# Fitting a helical minibinder to a Shewanella DUF1285 protein

The target, a DUF1285 domain-containing protein from Shewanella: MPELEPAAQLRQITQGAQLCDEAPLFHIDNQGRWFYRGEPLPDKFCRLFATILHHKSEGYLLMTPVETVRVEVVEFPFIINDYEEAQDGQFTLTSSIGTQFQVASRDMFVVDEAAISVSLARGLSAKLGRACYYRFIEQYLLNQDGDAN

The starting binder, 71 residues long: MSKKEIIKILKEEIKDLKEELKEWRKKNPNDEKKTEMYRELMRLLNKLLDYLIEELEEEEEEEEEEEKKRR

Here is the predicted structure of the unmutated complex.
């Protein structure tokens, strides 16, 4: 036994709780769809819960005064299905569940190898859905005027 | 968006969801799985609403206490 027996028991209980944090009651799949115990949630519930969703060091949480409910997120909690750029350069993003986000400028988008994402409030983030991903690349990243660098 | 605006939206959505549940149950009186999901979601939404209301009341009390200290 390389560890103290009481410490090993505590770690097993803690690891079991983390591993057996029971099949999370809520999960968000890679398309931003919410599920409760495997049953799809109507978009209205998803939108309401999105207002109290937080990303903390211990994971994604719905935070209430009487309980904190863990949400398992496959990749990103929000997937963007549409965006519009206003004349002032602000973006309005619409997620797959109908939530909307205002983003100050194009500079707020982070381009990685296979994803374009943006940081949101409460530690959250959104990823452009596939159609928006290709649209964004075509509009802003492929050789457009001003793309000389 | 302010907490007051979020609370207003939550109250409206909870009201709409209650009506949707009632109508859905009329069409699907024997689907206990969806009924239990709706009940749990409504329970959580009411707790969320209570949480935000309590947080707003605490913020207002703190602002009043800070104003009293400034006076």
């Amino acid at each position: 036994m390389p560890e103290l027996e009481p410490a090993a028991q505590l770690r097993q209980i803690t690891q079991g709780a983390q591993l057996c944090d029971e099949a999370p009651l809520f999960h968000i799949d890679n398309q931003g769809r919410w599920f409760y115990r495997g049953e799809p949630l109507p978009d209205k519930f998803c939108r309401l819960f999105a207002t109290i969703l937080h990303h903390k060091s211990e994971g994604y949480l719905l935070m209430t005064p009487v309980e904190t409910v863990r949400v398992e997120v496959v990749e990103f909690p929000f997937i963007i299905n549409d965006y519009e750029e206003a004349q002032d350069g602000q973006f309005t993003l619409t997620s797959s569940i109908g939530t909307q986000f205002q983003v100050a400028s194009r500079d707020m988008f982070v381009v990685d190898e296979a994803a374009i994402s943006v940081s949101l409030a409460r530690g959250l983030s959104a990823k452009l859905g596939r159609a928006c991903y290709y649209r964004f690349i075509e509009q802003y990243l492929l050789n457009q005027d001003g793309d000389a660098n | 968006m302010s907490k007051k605006e979020i609370i207003k939206i939550l109250k409206e959505e909870i009201k709409d969801l209650k009506e949707e549940l009632k109508e859905w149950r009329k069409k699907n009186p024997n689907d206990e799985k969806k009924t239990e999901m709706y009940r749990e979601l409504m329970r959580l939404l009411n707790k969320l609403l209570d949480y935000l209301i309590e947080e707003l009341e605490e913020e207002e009390e703190e602002e009043e206490e800070e104003e009293k200290k400034r006076r």

The target site combines a helix (K44, F45, L48, F49), strand residues (F26, Y36, T64, E67) and loops (R37 to P42, P65, V66). All structures and outcomes here are computed, and none has been tested experimentally.

Each round applies swaps to the best design so far, called the reference. Swaps always name binder residues.

## The target's R37 loop and K44 helix

Problem 1. The starting binder has no reliable pose, so K33 and L52 on helix 2 have no assignable partners. Is predicted binding worse or better with K33R+L52Y?

Solution. Better, and this becomes the reference. R33 hydrogen-bonds to the backbone of target R37, while Y52 finds no lasting partner. The arginine may help anchor the binder, but the swaps are not separated.

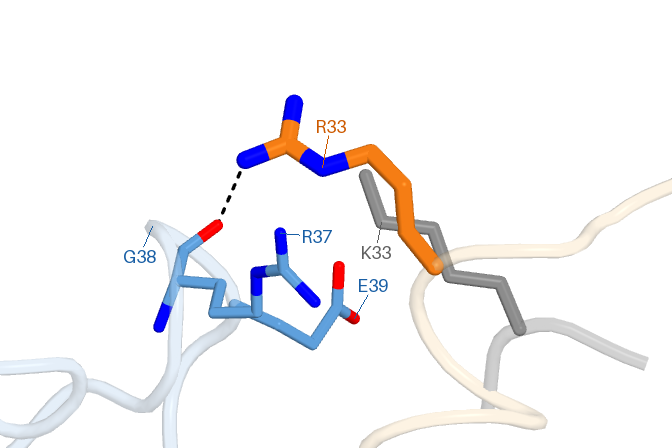
K33R near target R37, G38 and E39, with the old side chain gray, the new one orange and target residues blue. Here and below, any dashes link polar atoms that lie close in one sampled model; the text follows the consensus of the predictions, so the two can differ.

Problem 2. On helix 1, E13 leans on target K44 and forms a salt bridge with it. Would one expect E13M to bind less well than the reference?

Solution. No, better binding is expected, and the swap stays. M13 touches target K44, F45 and L48. Covering that greasy surface apparently outweighs the lost charge pair.

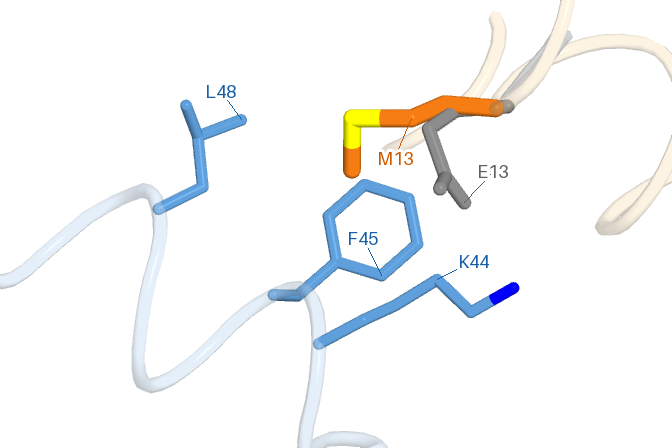
E13M beside target K44, F45 and L48.

## Helix 2 and the charged edges

Problem 3. K4 has no regular partner, M37 lies against target Y36, E39, L41 and P42, and K47 touches target V66 and pairs with E67. Is K4V+M37I+K47H predicted to enhance affinity, reduce it or be neutral?

Solution. Reduce it. V4 stays idle, I37 reaches only target Y36 and R37, and H47 keeps V66 but loses the salt bridge. Either loss could matter.

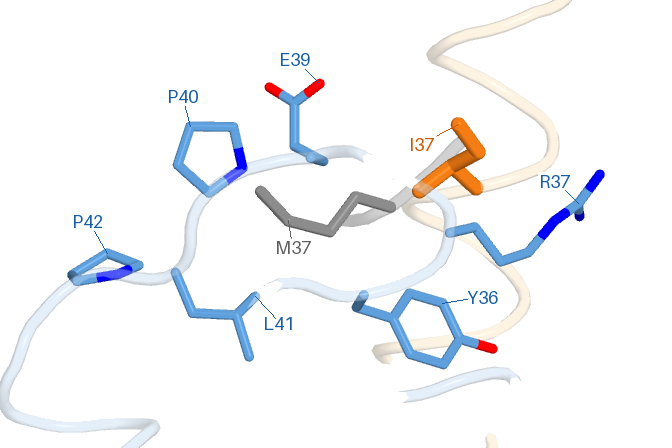
M37I among target Y36, R37 and E39 to P42.

Problem 4. E36 and R43 form salt bridges with target R37 and E67 respectively, and E40 rests on target Y36. What is the expected outcome of E36W+E40V+R43H?

Solution. Probably much weaker binding, with no dependable pose. Removing both charge pairs together is a plausible cause.

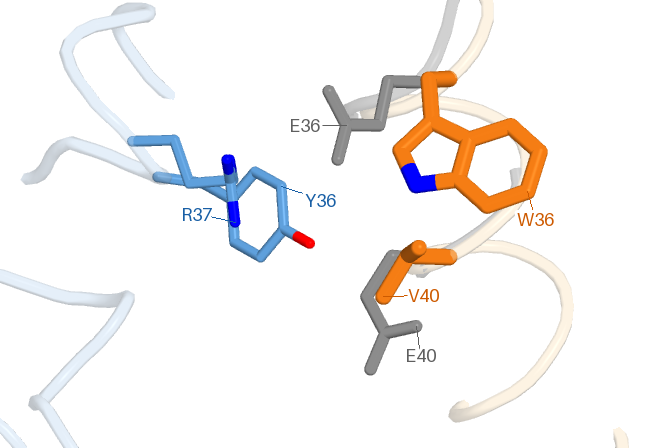
E36W and E40V near target Y36 and R37, with the variant overlaid on the reference pose.

Problem 5. R33 holds target E39 and the R37 backbone, while E36 and R43 make their salt bridges. Is R33N+E36M+R43I a predicted improvement or regression?

Solution. A regression. N33 still touches target E39, M36 grazes R37 and I43 loses contact. Binder E40 now pairs with target R37, apparently without making up the difference.

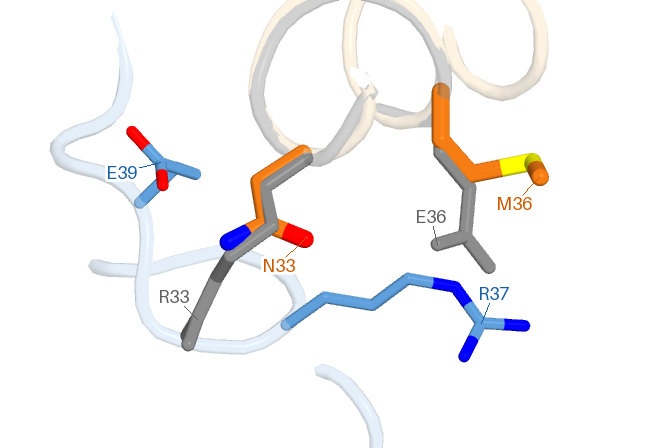
R33N and E36M near target R37 and E39, with the old binder overlaid on the variant's pose.

Problem 6. M13 covers target K44, F45 and L48, E36 pairs with target R37, and K47 meets target V66 and E67. Does M13I+E36Y+K47L make the modelled binder stickier?

Solution. No, less sticky, and the pose shifts. I13 misses target L48, Y36 on the binder has no stable partner, and L47 touches target L10 instead. The lost salt bridges may again contribute.

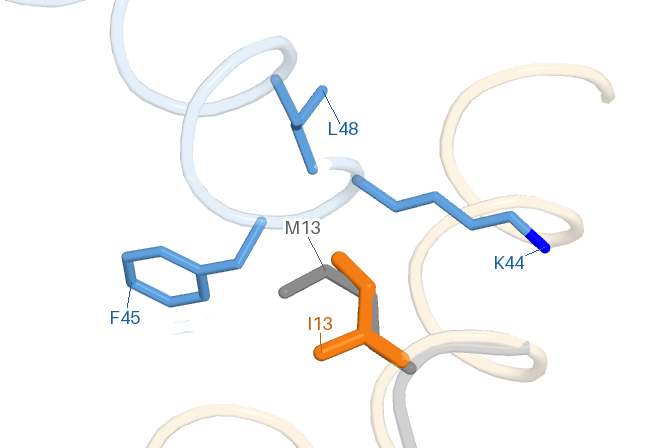
M13I by target K44, F45 and L48, with the old binder overlaid on the variant's pose.

Problem 7. R33 grips target R37 and E39, and Y51 sits on target P65 and V66. Is predicted binding worse or better with R33L+Y51H?

Solution. Neither, so the reference stands. L33 lies against target R37 and E39, and H51 keeps the tyrosine's partners. Packing can seemingly replace the polar bonds at position 33.

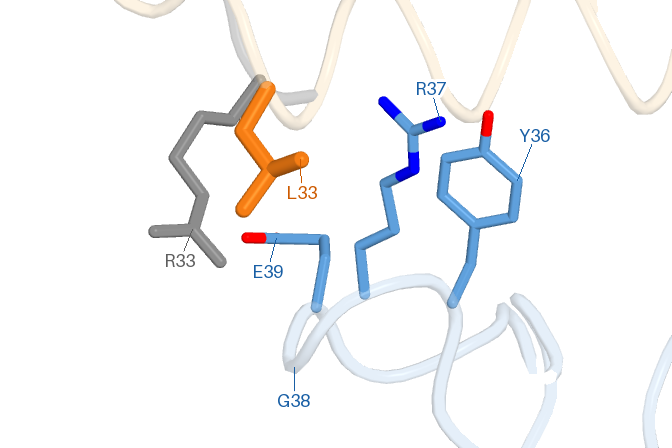
R33L beside target Y36 to E39.

Problem 8. K47 lies along target V66 and pairs with E67. Would one expect K47H alone to bind less well?

Solution. Yes, far weaker binding is expected, and no clear pose emerges. Histidine is shorter and mostly uncharged, so it probably cannot hold target E67. Why the same swap costs less in round 3 is unclear.

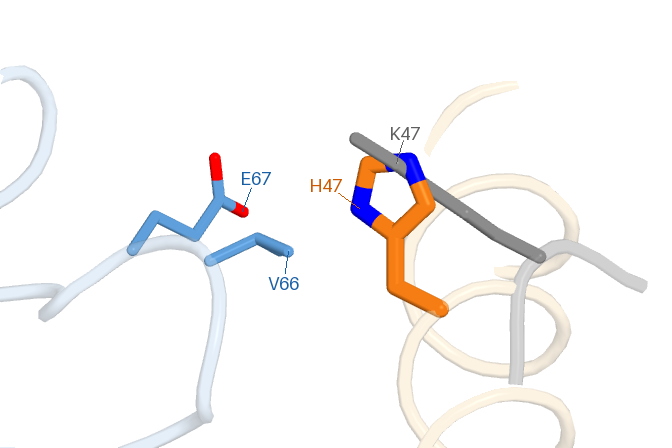
K47H near target V66 and E67.

## Helix 1 and the hydrophobic patches

Problem 9. L10 makes no lasting contact, L17 touches target F45, and Y51 covers target P65 and V66. Is L10F+L17A+Y51F predicted to enhance affinity, reduce it or be neutral?

Solution. Enhance it greatly, giving a new reference. F10 reaches target L48, while A17 and F51 keep their predecessors' partners. Binder Y38 gains target P42, and binder L41 gains target L41 and P42. The smaller alanine may let the helices settle closer, though this round cannot assign credit.

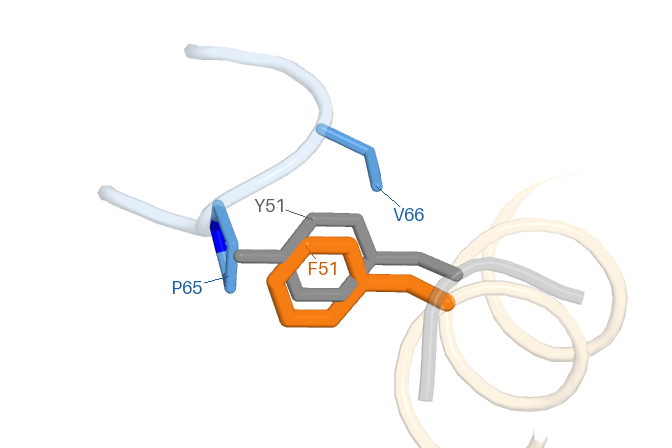
Y51F against target P65 and V66.

Problem 10. F10 now rests on target L48. What is the expected outcome of reverting it with F10L?

Solution. Probably unchanged binding, and F10 stays. Leucine loses that contact, which suggests round 9 owes more to L17A, Y51F or both.

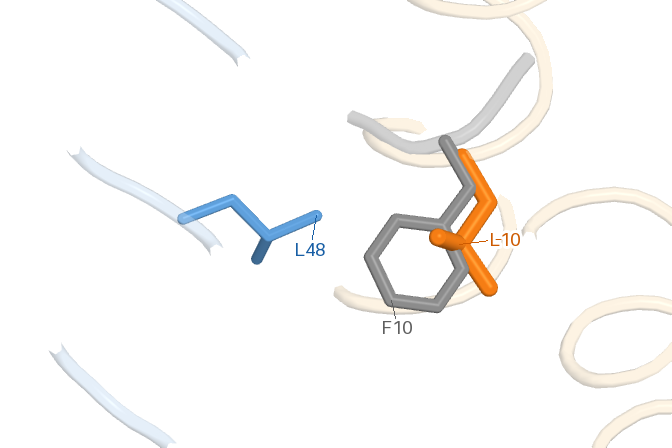
F10L near target L48.

Problem 11. E20 only brushes target P42. Is E20Q a predicted improvement or regression?

Solution. Neither; it performs on par and is not kept. Q20 has no consistent partner, so this charge probably contributes little.

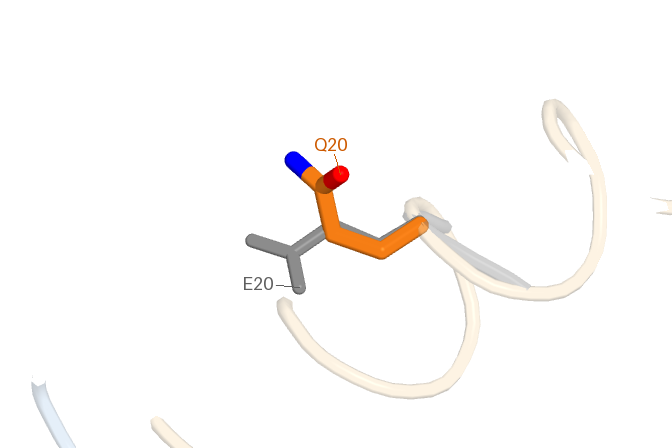
E20Q, with the old binder overlaid on the variant's pose and no target residue near enough to draw.

Problem 12. Binder L41 nestles among target F26, L41, P42, F45 and F49, and Y52 skims target P65. Does L41D+Y52F make the modelled binder stickier?

Solution. No, far less sticky, and it docks differently. D41 touches target L25 and pairs with R37, while F52 meets target L48, F49 and I52. Burying a charge in the original oily pocket is likely too costly.

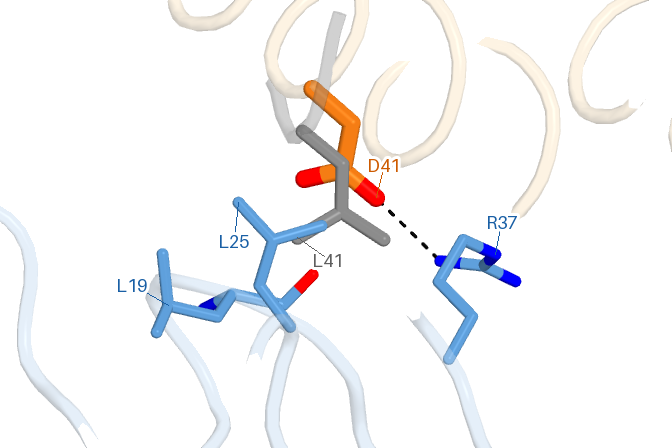
L41D near target L19, L25 and R37, with the old binder overlaid on the variant's pose.

Problem 13. F10 still contacts target L48. Is predicted binding worse or better with F10Y?

Solution. Neither, so the reference holds. Y10 keeps that contact, and this seemingly peripheral position tolerates the hydroxyl.

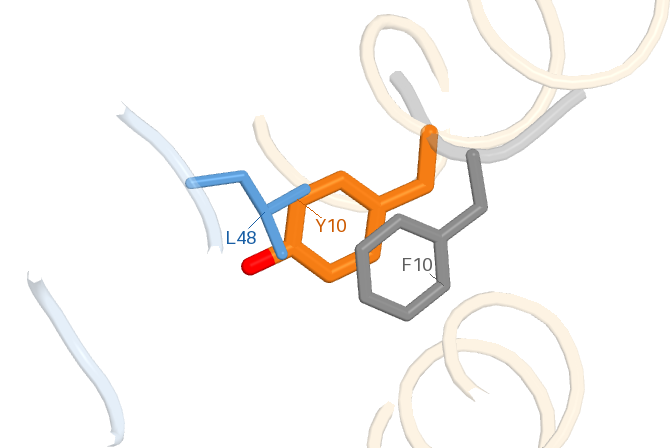
F10Y beside target L48.

## The middle of helix 2

Problem 14. D16 pairs with target K44, M37 spans target Y36, E39, L41 and P42, and binder L48 touches target T64 and V66. Would one expect D16Q+M37F+L48V to bind less well?

Solution. Yes, much weaker binding is expected, with no trustworthy pose. A lost charge, a rigid ring and a shortened side chain could each be responsible.

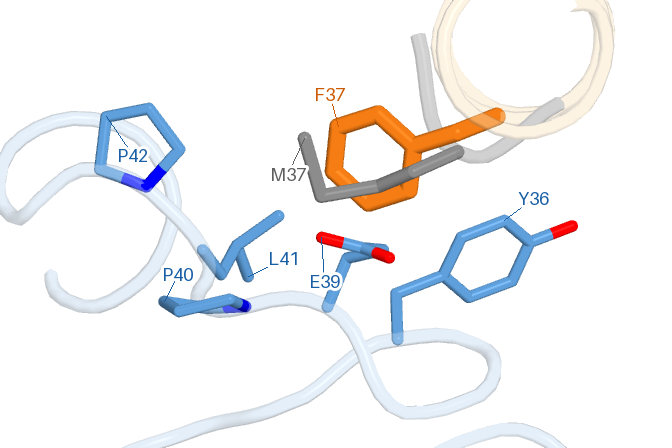
M37F among target Y36 and E39 to P42.

Problem 15. E36 touches target Y36 and forms a salt bridge with R37. Is E36D predicted to enhance affinity, reduce it or be neutral?

Solution. Neutral, and E36 stays. The shorter D36 only grazes both residues, so this salt bridge seems dispensable by itself.

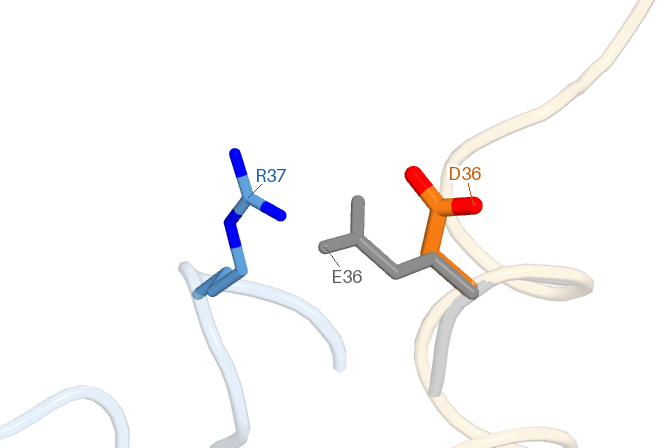
E36D near target R37, with the old binder overlaid on the variant's pose.

Problem 16. M37 covers target Y36, E39, L41 and P42, binder L48 meets target T64 and V66, and Y52 skims target P65. What is the expected outcome of M37I+L48V+Y52L?

Solution. Probably much weaker binding. I37 loses target L41 and P42, V48 trades V66 for P65, and L52 is idle. The pose shifts, pulling M13 and D16 off target K44. Branching near the backbone may fit this surface poorly.

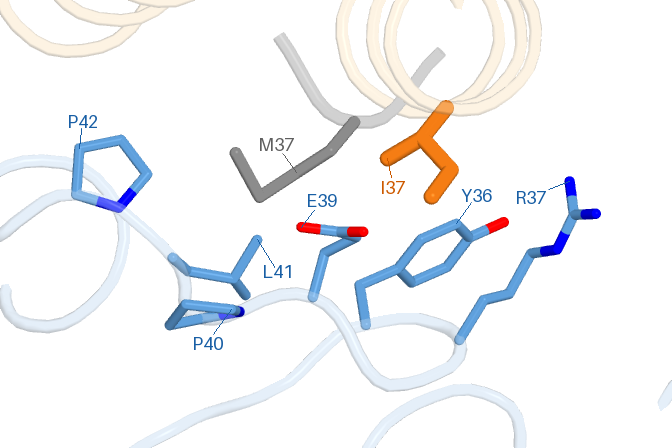
M37I beside target Y36, R37 and E39 to P42.

Problem 17. R33 binds target E39 and the R37 backbone, E36 pairs with R37, and M37 reaches across to target L41 and P42. Is R33K+E36K+M37I a predicted improvement or regression?

Solution. A regression. K33 keeps the backbone bond, but K36 brings positive charge near target R37, and I37 again misses target L41 and P42. Helix 1 slips as in round 16, hinting at the shared M37I.

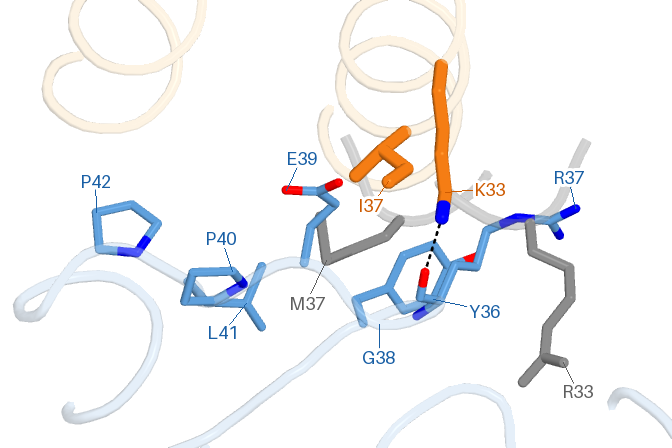
M37I and R33K along target Y36 to P42.

Problem 18. Binder L41 fills the pocket by target F45 and F49, and L44 touches target E67. Does L41Q+L44F make the modelled binder stickier?

Solution. No, far less sticky, and its placement becomes uncertain. Polar glutamine probably suits the pocket badly, though the bulky F44 may also interfere.

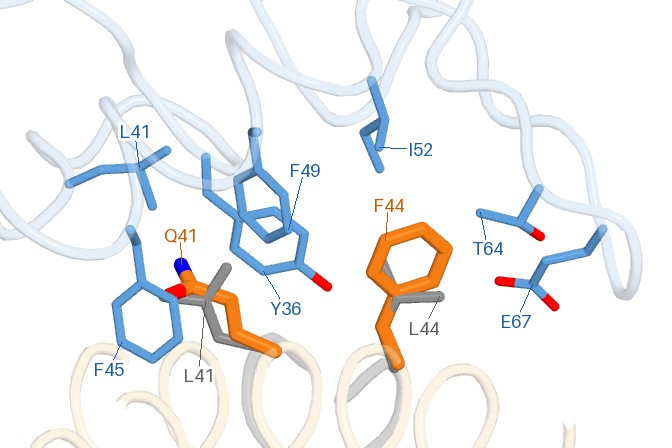
L41Q and L44F near target Y36, L41, F45, F49, I52, T64 and E67.

Problem 19. R33 holds target R37 and E39, and binder L41 contacts target F26, L41, P42, F45 and F49. Is predicted binding worse or better with R33Y+L41V?

Solution. Worse. Y33 only skims target E39, and V41 loses target F26 and P42. Valine likely underfills the pocket, although its effect is not isolated.

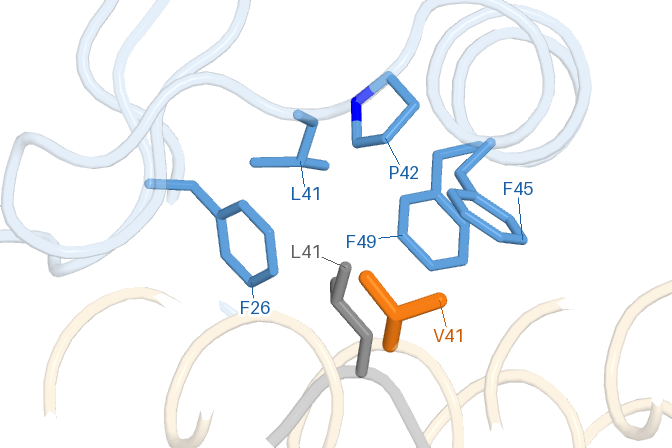
L41V among target F26, L41, P42, F45 and F49.

## What this target wants

The best design comes from round 9 and carries L10F+E13M+L17A+K33R+Y51F+L52Y. It has a confidently modelled interface and far better predicted binding than the start.

Its sequence: MSKKEIIKIFKEMIKDAKEELKEWRKKNPNDERKTEMYRELMRLLNKLLDFYIEELEEEEEEEEEEEKKRR

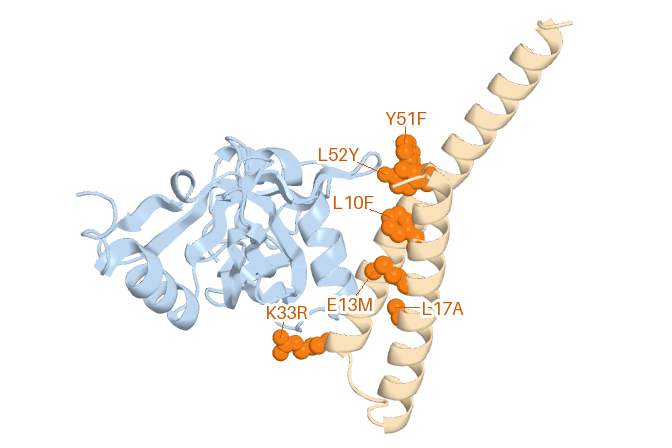
The final complex, with the target pale blue, the binder pale orange and side chains changed from the start as orange spheres.

The predictions favor a hydrophobic center: binder L41 in the pocket lined by target F26, F45 and F49, flexible M37 reaching target P42, and M13 and A17 over target F45. Binder L48 and F51 cover the target's T64 to V66 stretch.

Around the rim they favor complementary charges, most clearly K47 against target E67. R43 also pairs with target E67, D16 with target K44, and R33 with target E39, though these are never tested alone. Binder positions 10 and 20 tolerate the swaps tried, as does a shorter acid at 36.

The predictions argue against histidine at 47. With less certainty, because the swaps come in groups, they also discourage polar or smaller residues at 41, isoleucine or phenylalanine at 37, valine at 48, positive charge facing target R37, and removing several salt bridges at once.